Scientist: The target is a DUF192 domain-containing protein from the Terrabacteria group: MKATNFTRKTVLAQQVRTAFSFAERLVGLICTADFRTGMGLLLVPCSSIHTWFMRYPIDVIFLDRDDRVLKVAHSVPPFRLGPVVRGATKALELPAGVCRATGTEIDDVIEFTFEE

The starting minibinder is: PAFLKNEKKGFIEFLQSIVDELLESADPNNPKFIKVAKEIKEIVDEFAKDDDNDDLSWNIKVLKKILKKLKESDNKELYEVFKLMLKRLEDMQ

Computed backbone of the complex, before any changes:
Amino acid sequence: MKATNFTRKTVLAQQVRTAFSFAERLVGLICTADFRTGMGLLLVPCSSIHTWFMRYPIDVIFLDRDDRVLKVAHSVPPFRLGPVVRGATKALELPAGVCRATGTEIDDVIEFTFEE
Amino acid sequence: PAFLKNEKKGFIEFLQSIVDELLESADPNNPKFIKVAKEIKEIVDEFAKDDDNDDLSWNIKVLKKILKKLKESDNKELYEVFKLMLKRLEDMQ
């Protein structure tokens, strides 16, 4: 699955995995030693994130049900528990720096596609 | 500022948020799991009463009790996640 910022015509990730079950969302990126540009993790449903046991910082985009950006968290450090983001139904986790490099901001619309 | 306000020592608070979400999302047609999740909540809340609940040895004890309860359930996927967290804490000792 590919994630693009439709509003800004930028690519966020070429290989986005999804986490739907409670256990998948809880694991998140704990077992992912190599999380580099082009990768992403989409948590559904999700209104808050944690970074417990992470080995690197990440960027997080909180999305409403229409895939509109509600909040962008840059370079979230390991071992944190985030507050609930009101209206968020999904969270897209990306390598640190991707949101800045793509200019992704609140109110941008994100598009997820299964074709390259 | 970051929207994250929790200190790195907030592991018990992290467990409380996990268990609360687990209970809120639990399948009402699975009463055995709901019972296990409620027992886990009691474990976490009891440990949270201690004012020094960021001790690594205390956090390991909490996870070991949770794993024992999860082993009584058929939720193998969740058991493996808590086992992973225990291993990560033990590696920090």

Where do they meet?

Colleague: Binder helices 1 and 4 cover a hydrophobic patch around target F22, L26, W52 and F53, while binder F3 reaches from a loop toward target F62, K71 and A73. All structures here are predicted, and every outcome is a score computed from them, not a measurement.

Scientist: Binder S17, in helix 1, rests against target L81. What does S17V do?

Colleague: Predicted affinity is essentially unchanged. Valine also meets L81, so extra hydrophobicity seems to add little. We keep serine.

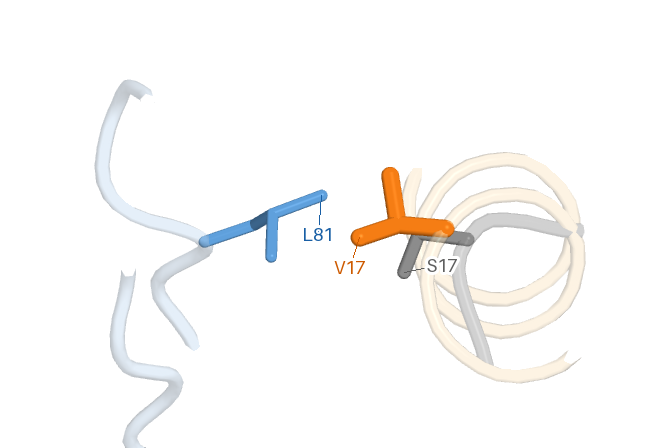
S17V beside target L81, with the old side chain gray, the new one orange and target residues blue. The close-ups each come from a single predicted structure, whose polar contacts are dashed; the text counts only contacts that most of the models share.

Scientist: And E13I/L84Q/R88K? E13 grazes target L81. In helix 4, L84 touches target I30 and C31, and R88 hydrogen-bonds to the backbone of target I30 and F53.

Colleague: Predicted binding is weaker. Q84 has no stable contact and K88 lacks those hydrogen bonds. Either loss could matter, but the swaps aren't separated.

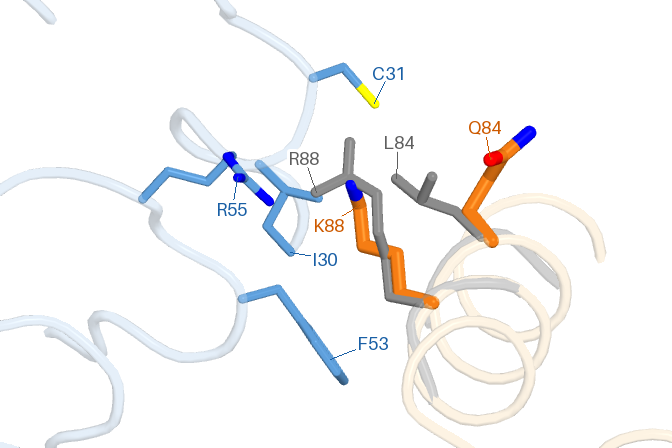
L84Q and R88K near target I30, C31, F53 and R55.

Scientist: What about I18A/E21D/R88K? In helix 1, I18 touches target F22 and L26, while E21 touches F22 and forms a salt bridge with target R25.

Colleague: Predicted affinity rises, and this becomes the working design. A18 only brushes its neighbors, D21 keeps the bridge, and K88 lies against F53. Shorter side chains may let helix 1 settle better, though no single swap can take the credit.

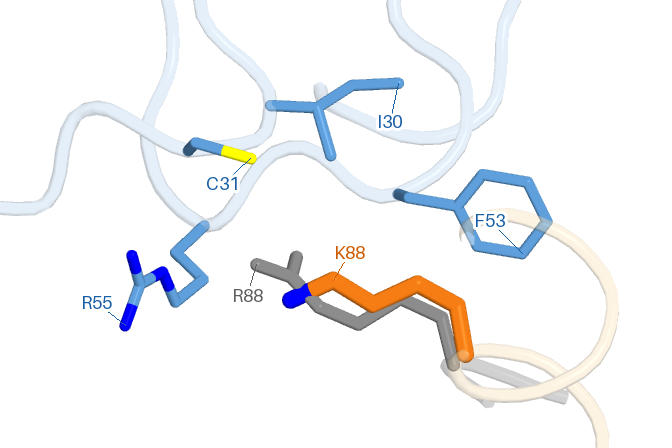
R88K near target I30, C31, F53 and R55.

Scientist: Binder loop residue E7 forms a salt bridge with target R80. How does E7Q fare?

Colleague: It scores level with the working design, which stays. Glutamine only skims the target loop around R80, so the bridge appears dispensable at this stage.

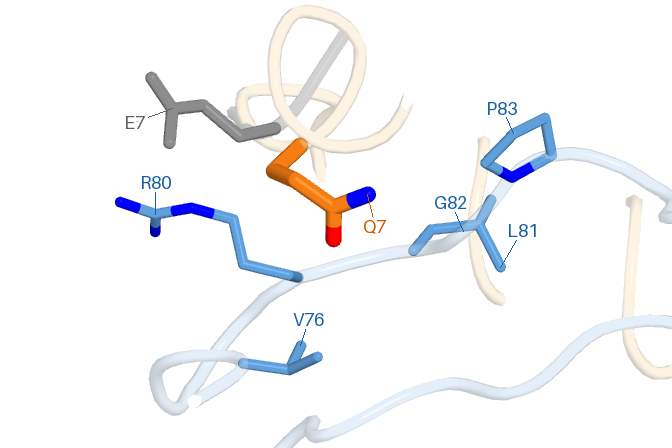
E7Q beside target R80, L81 and P83.

Scientist: M85, in helix 4, lies against target F53. What happens with M85R?

Colleague: Predicted binding is much weaker, and the binder can't be placed reliably. A charge is probably costly in this hydrophobic spot.

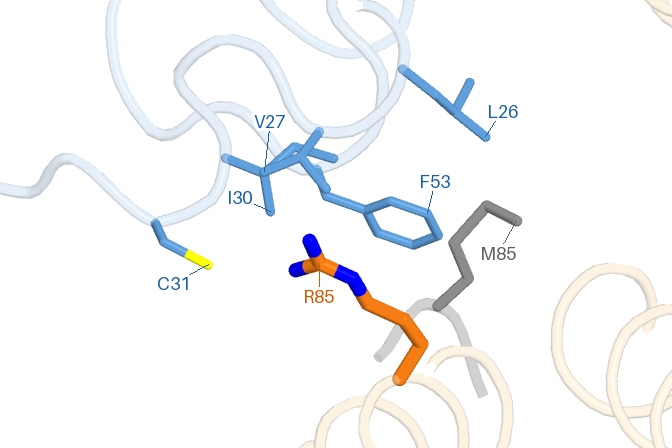
M85R overlaid on the earlier pose, near target L26, I30 and F53.

Scientist: Consider F3Y/A18G/L22K. F3 nestles among target F62, K71, A73, V76, G82 and P83, A18 brushes target F22 and L26, and binder L22 touches F22.

Colleague: That variant scores far below the working design, with no dependable pose. A buried hydroxyl, a helix-loosening glycine or a charge beside F22 could each contribute.

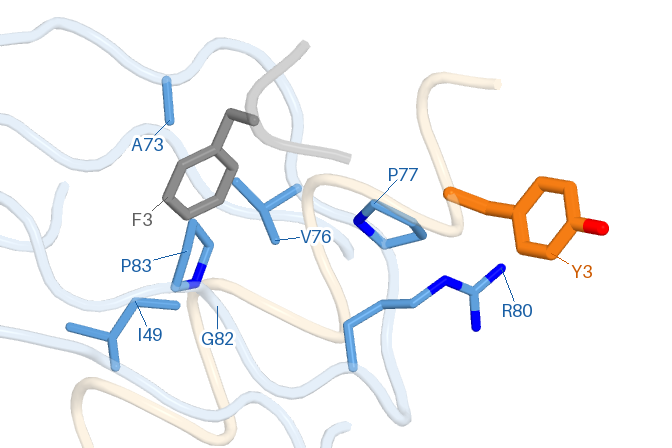
F3Y overlaid on the earlier pose, near target A73, V76 and P83.

Scientist: S25, in helix 1, makes only glancing contact with target F22 and R25. And S25I?

Colleague: Predicted affinity falls sharply, and the pose becomes uncertain. A bulky, branched side chain may not fit there.

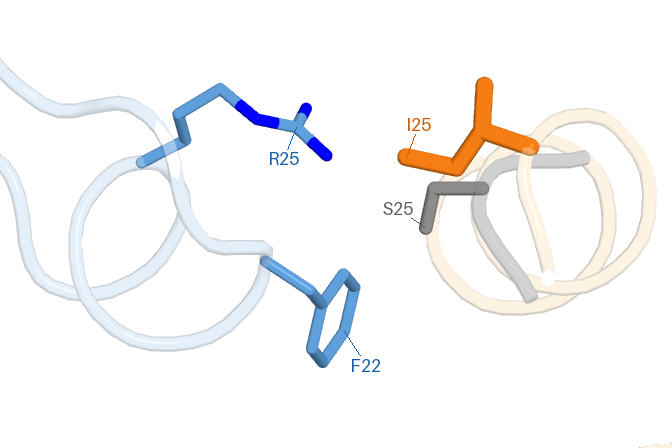
S25I overlaid on the earlier pose, beside target F22 and R25.

Scientist: What if E7K reverses the charge that pairs with target R80?

Colleague: Predicted affinity holds steady. Lysine just grazes target F79, again suggesting this design doesn't depend on the bridge. E7 stays.

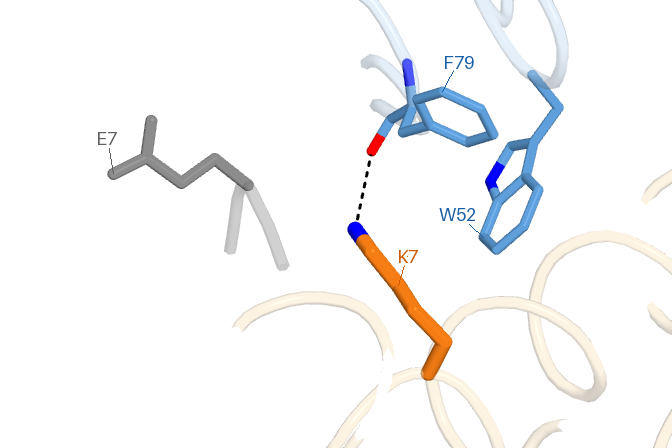
E7K near target W52 and F79, with the old binder overlaid on the new pose.

Scientist: How about F3M/S17D/L89F? F3 occupies its pocket by target F62, S17 meets target L81, and L89 in helix 4 touches target F53.

Colleague: It is far inferior by the score and has no trustworthy pose. Losing the ring at 3, putting charge beside L81 or crowding F53 are all plausible causes.

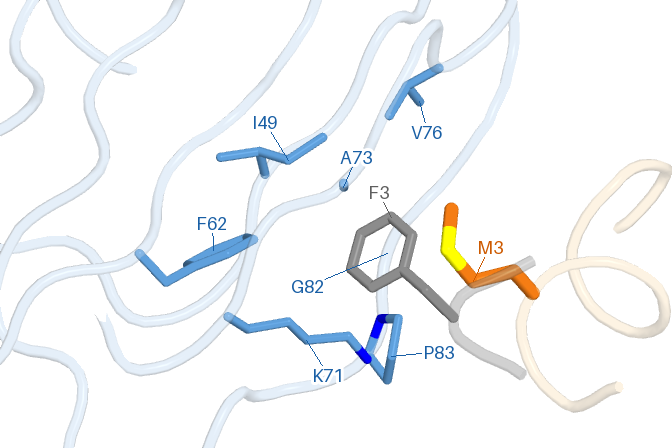
F3M overlaid on the earlier pose, near target F62, K71 and A73.

Scientist: Take K9R/D21Y/L84W. Loop residue K9 touches target L81, D21 pairs with target R25, and L84 meets target C31.

Colleague: Predicted affinity is much lower, and the binder's placement is unclear. Tyrosine cannot keep the salt bridge and tryptophan adds considerable bulk, but their effects can't be told apart.

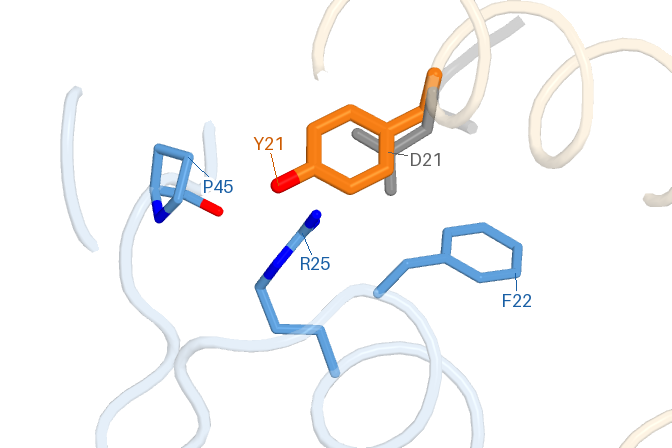
D21Y overlaid on the earlier pose, near target F22 and R25.

Scientist: A18 sits lightly against target F22 and L26. What does A18N give?

Colleague: Much weaker predicted binding. Asparagine makes fuller contact with both, but presumably buries a polar amide against nonpolar groups. More contact needn't help.

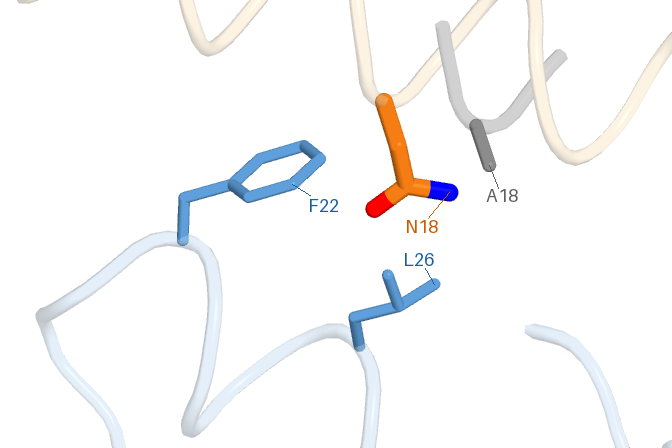
A18N beside target F22 and L26.

Scientist: And F3I/S25A/L89P? Those change the ring by target F62, the serine near target R25 and the leucine on target F53.

Colleague: Predicted affinity falls steeply, leaving no credible pose. Proline may disrupt helix 4, and isoleucine may fill the F3 pocket poorly. Neither is tested alone.

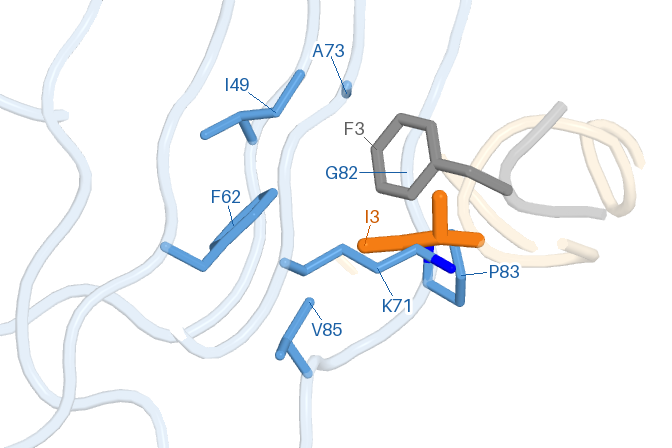
F3I near target F62, K71, A73 and P83.

Scientist: E13, in helix 1, hardly reaches target L81. What about E13A?

Colleague: Predicted binding is much stronger, making this the working design. A13 still only grazes L81, but binder E7 gains a hydrogen bond to L81's backbone, while K9 loses its contact there. The benefit looks indirect: alanine favors helices and may let the adjoining loop settle.

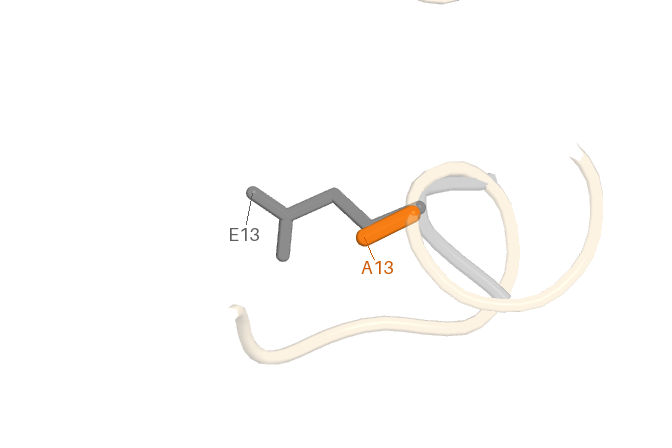
E13A, with no target residue close enough to be drawn.

Scientist: E7 now has both that hydrogen bond and the R80 bridge. What does E7Q do here?

Colleague: This time predicted affinity is lower. Q7 rests against target P83, with both interactions gone, and binder S25 loses a hydrogen bond to target R25. The glutamate seems to matter more once it also engages the backbone, so a swap's effect can depend on its background.

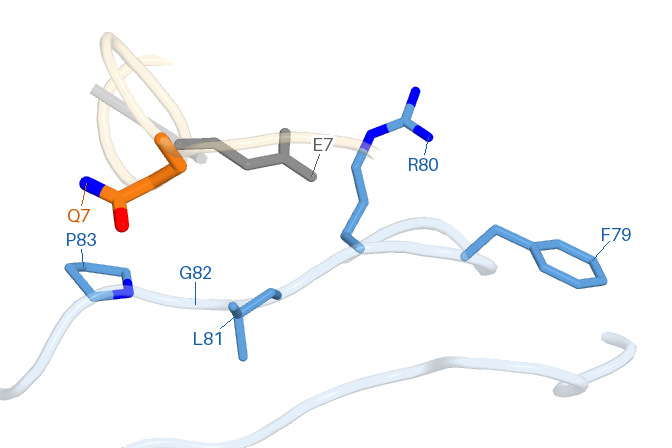
E7Q near target R80, L81 and P83.

Scientist: L89 lies against target F53. How does L89W compare?

Colleague: It scores far below the working design. Tryptophan reaches target W52 as well as F53, but binder F3 loses F62, K71 and A73. The extra bulk probably shifts the binder and unseats F3.

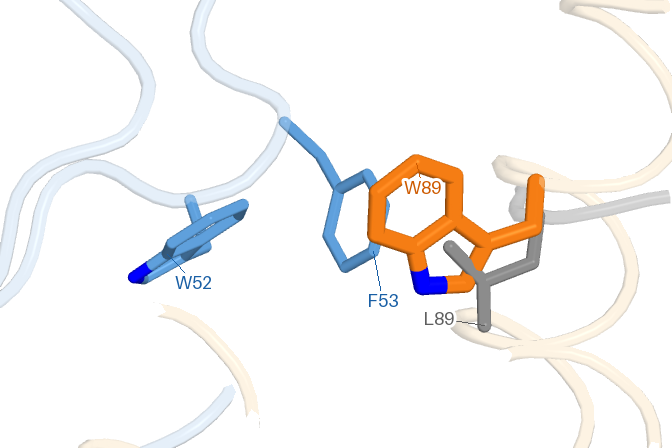
L89W beside target W52 and F53.

Scientist: What about G10E/N30D/V81A? In the binder's loops, G10 skims target W52 and N30 has no lasting contact. V81, in helix 4, touches target A23, L26 and V27.

Colleague: Predicted binding is far weaker. A81 keeps only A23, D30 stays off the target, and F3 again loses F62, K71 and A73. Thinner packing may contribute, but the swaps are confounded.

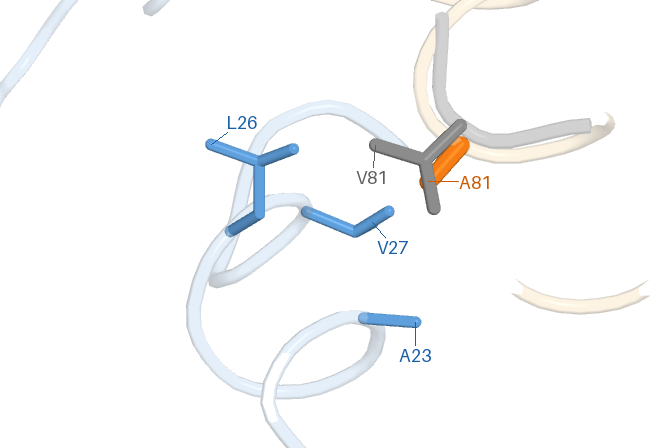
V81A beside target A23, L26 and V27.

Scientist: And G10E/L67V/V81A? Alongside those positions by W52 and L26, it changes L67 in helix 3, which makes no consistent target contact.

Colleague: Predicted affinity is again much lower, now without a reliable pose. L67V might disturb the binder's own fold, though that is conjecture.

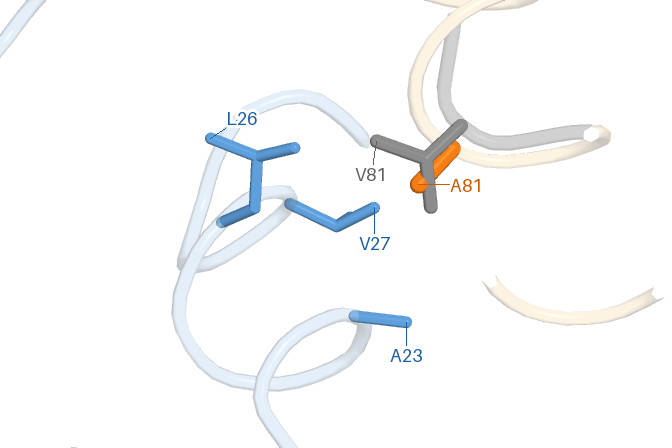
V81A near target A23, L26 and V27.

Scientist: What does G10E do alone, at that light contact with W52?

Colleague: It is far inferior by the score. E10 still only skims W52, yet F3 leaves F62, K71 and A73. The loop may need glycine's flexibility to seat F3. This swap could account for both combined results, leaving V81A's own effect unknown.

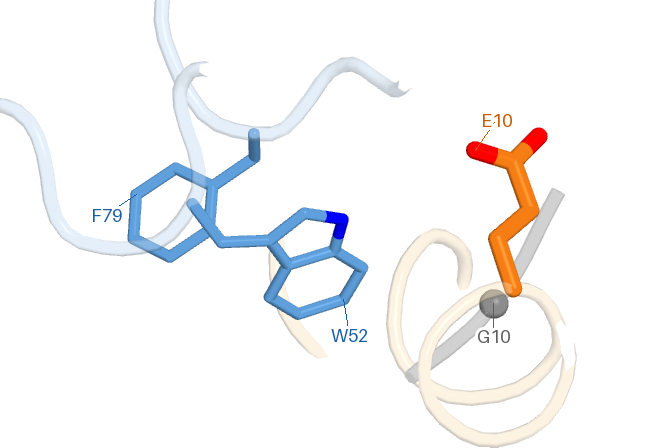
G10E near target W52 and F79.

Scientist: Which design comes out best overall?

Colleague: The one carrying E13A/I18A/E21D/R88K, which scores far above the start and has a confidently predicted interface: PAFLKNEKKGFIAFLQSAVDDLLESADPNNPKFIKVAKEIKEIVDEFAKDDDNDDLSWNIKVLKKILKKLKESDNKELYEVFKLMLKKLEDMQ

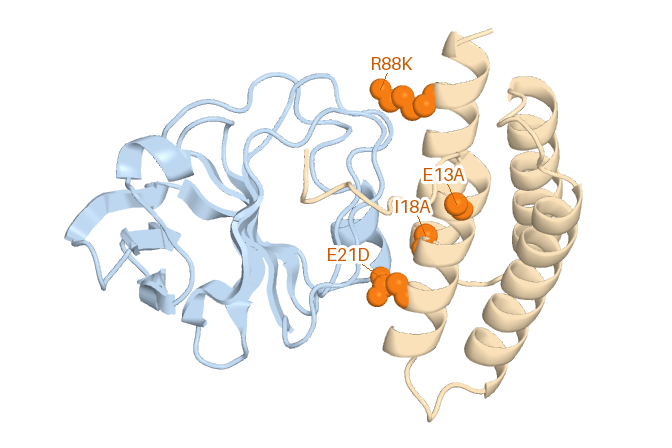
The final complex, with the target pale blue, the binder pale orange and side chains that differ from the start as orange spheres.

Scientist: So what does this target want from a binder?

Colleague: The predictions favor nonpolar cover: binder F11 and F14 against target W52, M85 and L89 against F53, L22 and L78 against F22, and V81 against L26. F3 in the pocket by target F62 looks important, though it is never swapped alone. At the edges, they favor acids, with E7 facing target R80 and D21 facing R25. They also favor small residues: glycine at 10, alanine at 13 and serine at 25, with alanine at 18 supported only in combination. They disfavor charge at 85, a polar amide at 18, glutamate at 10, and added bulk at 25 or 89.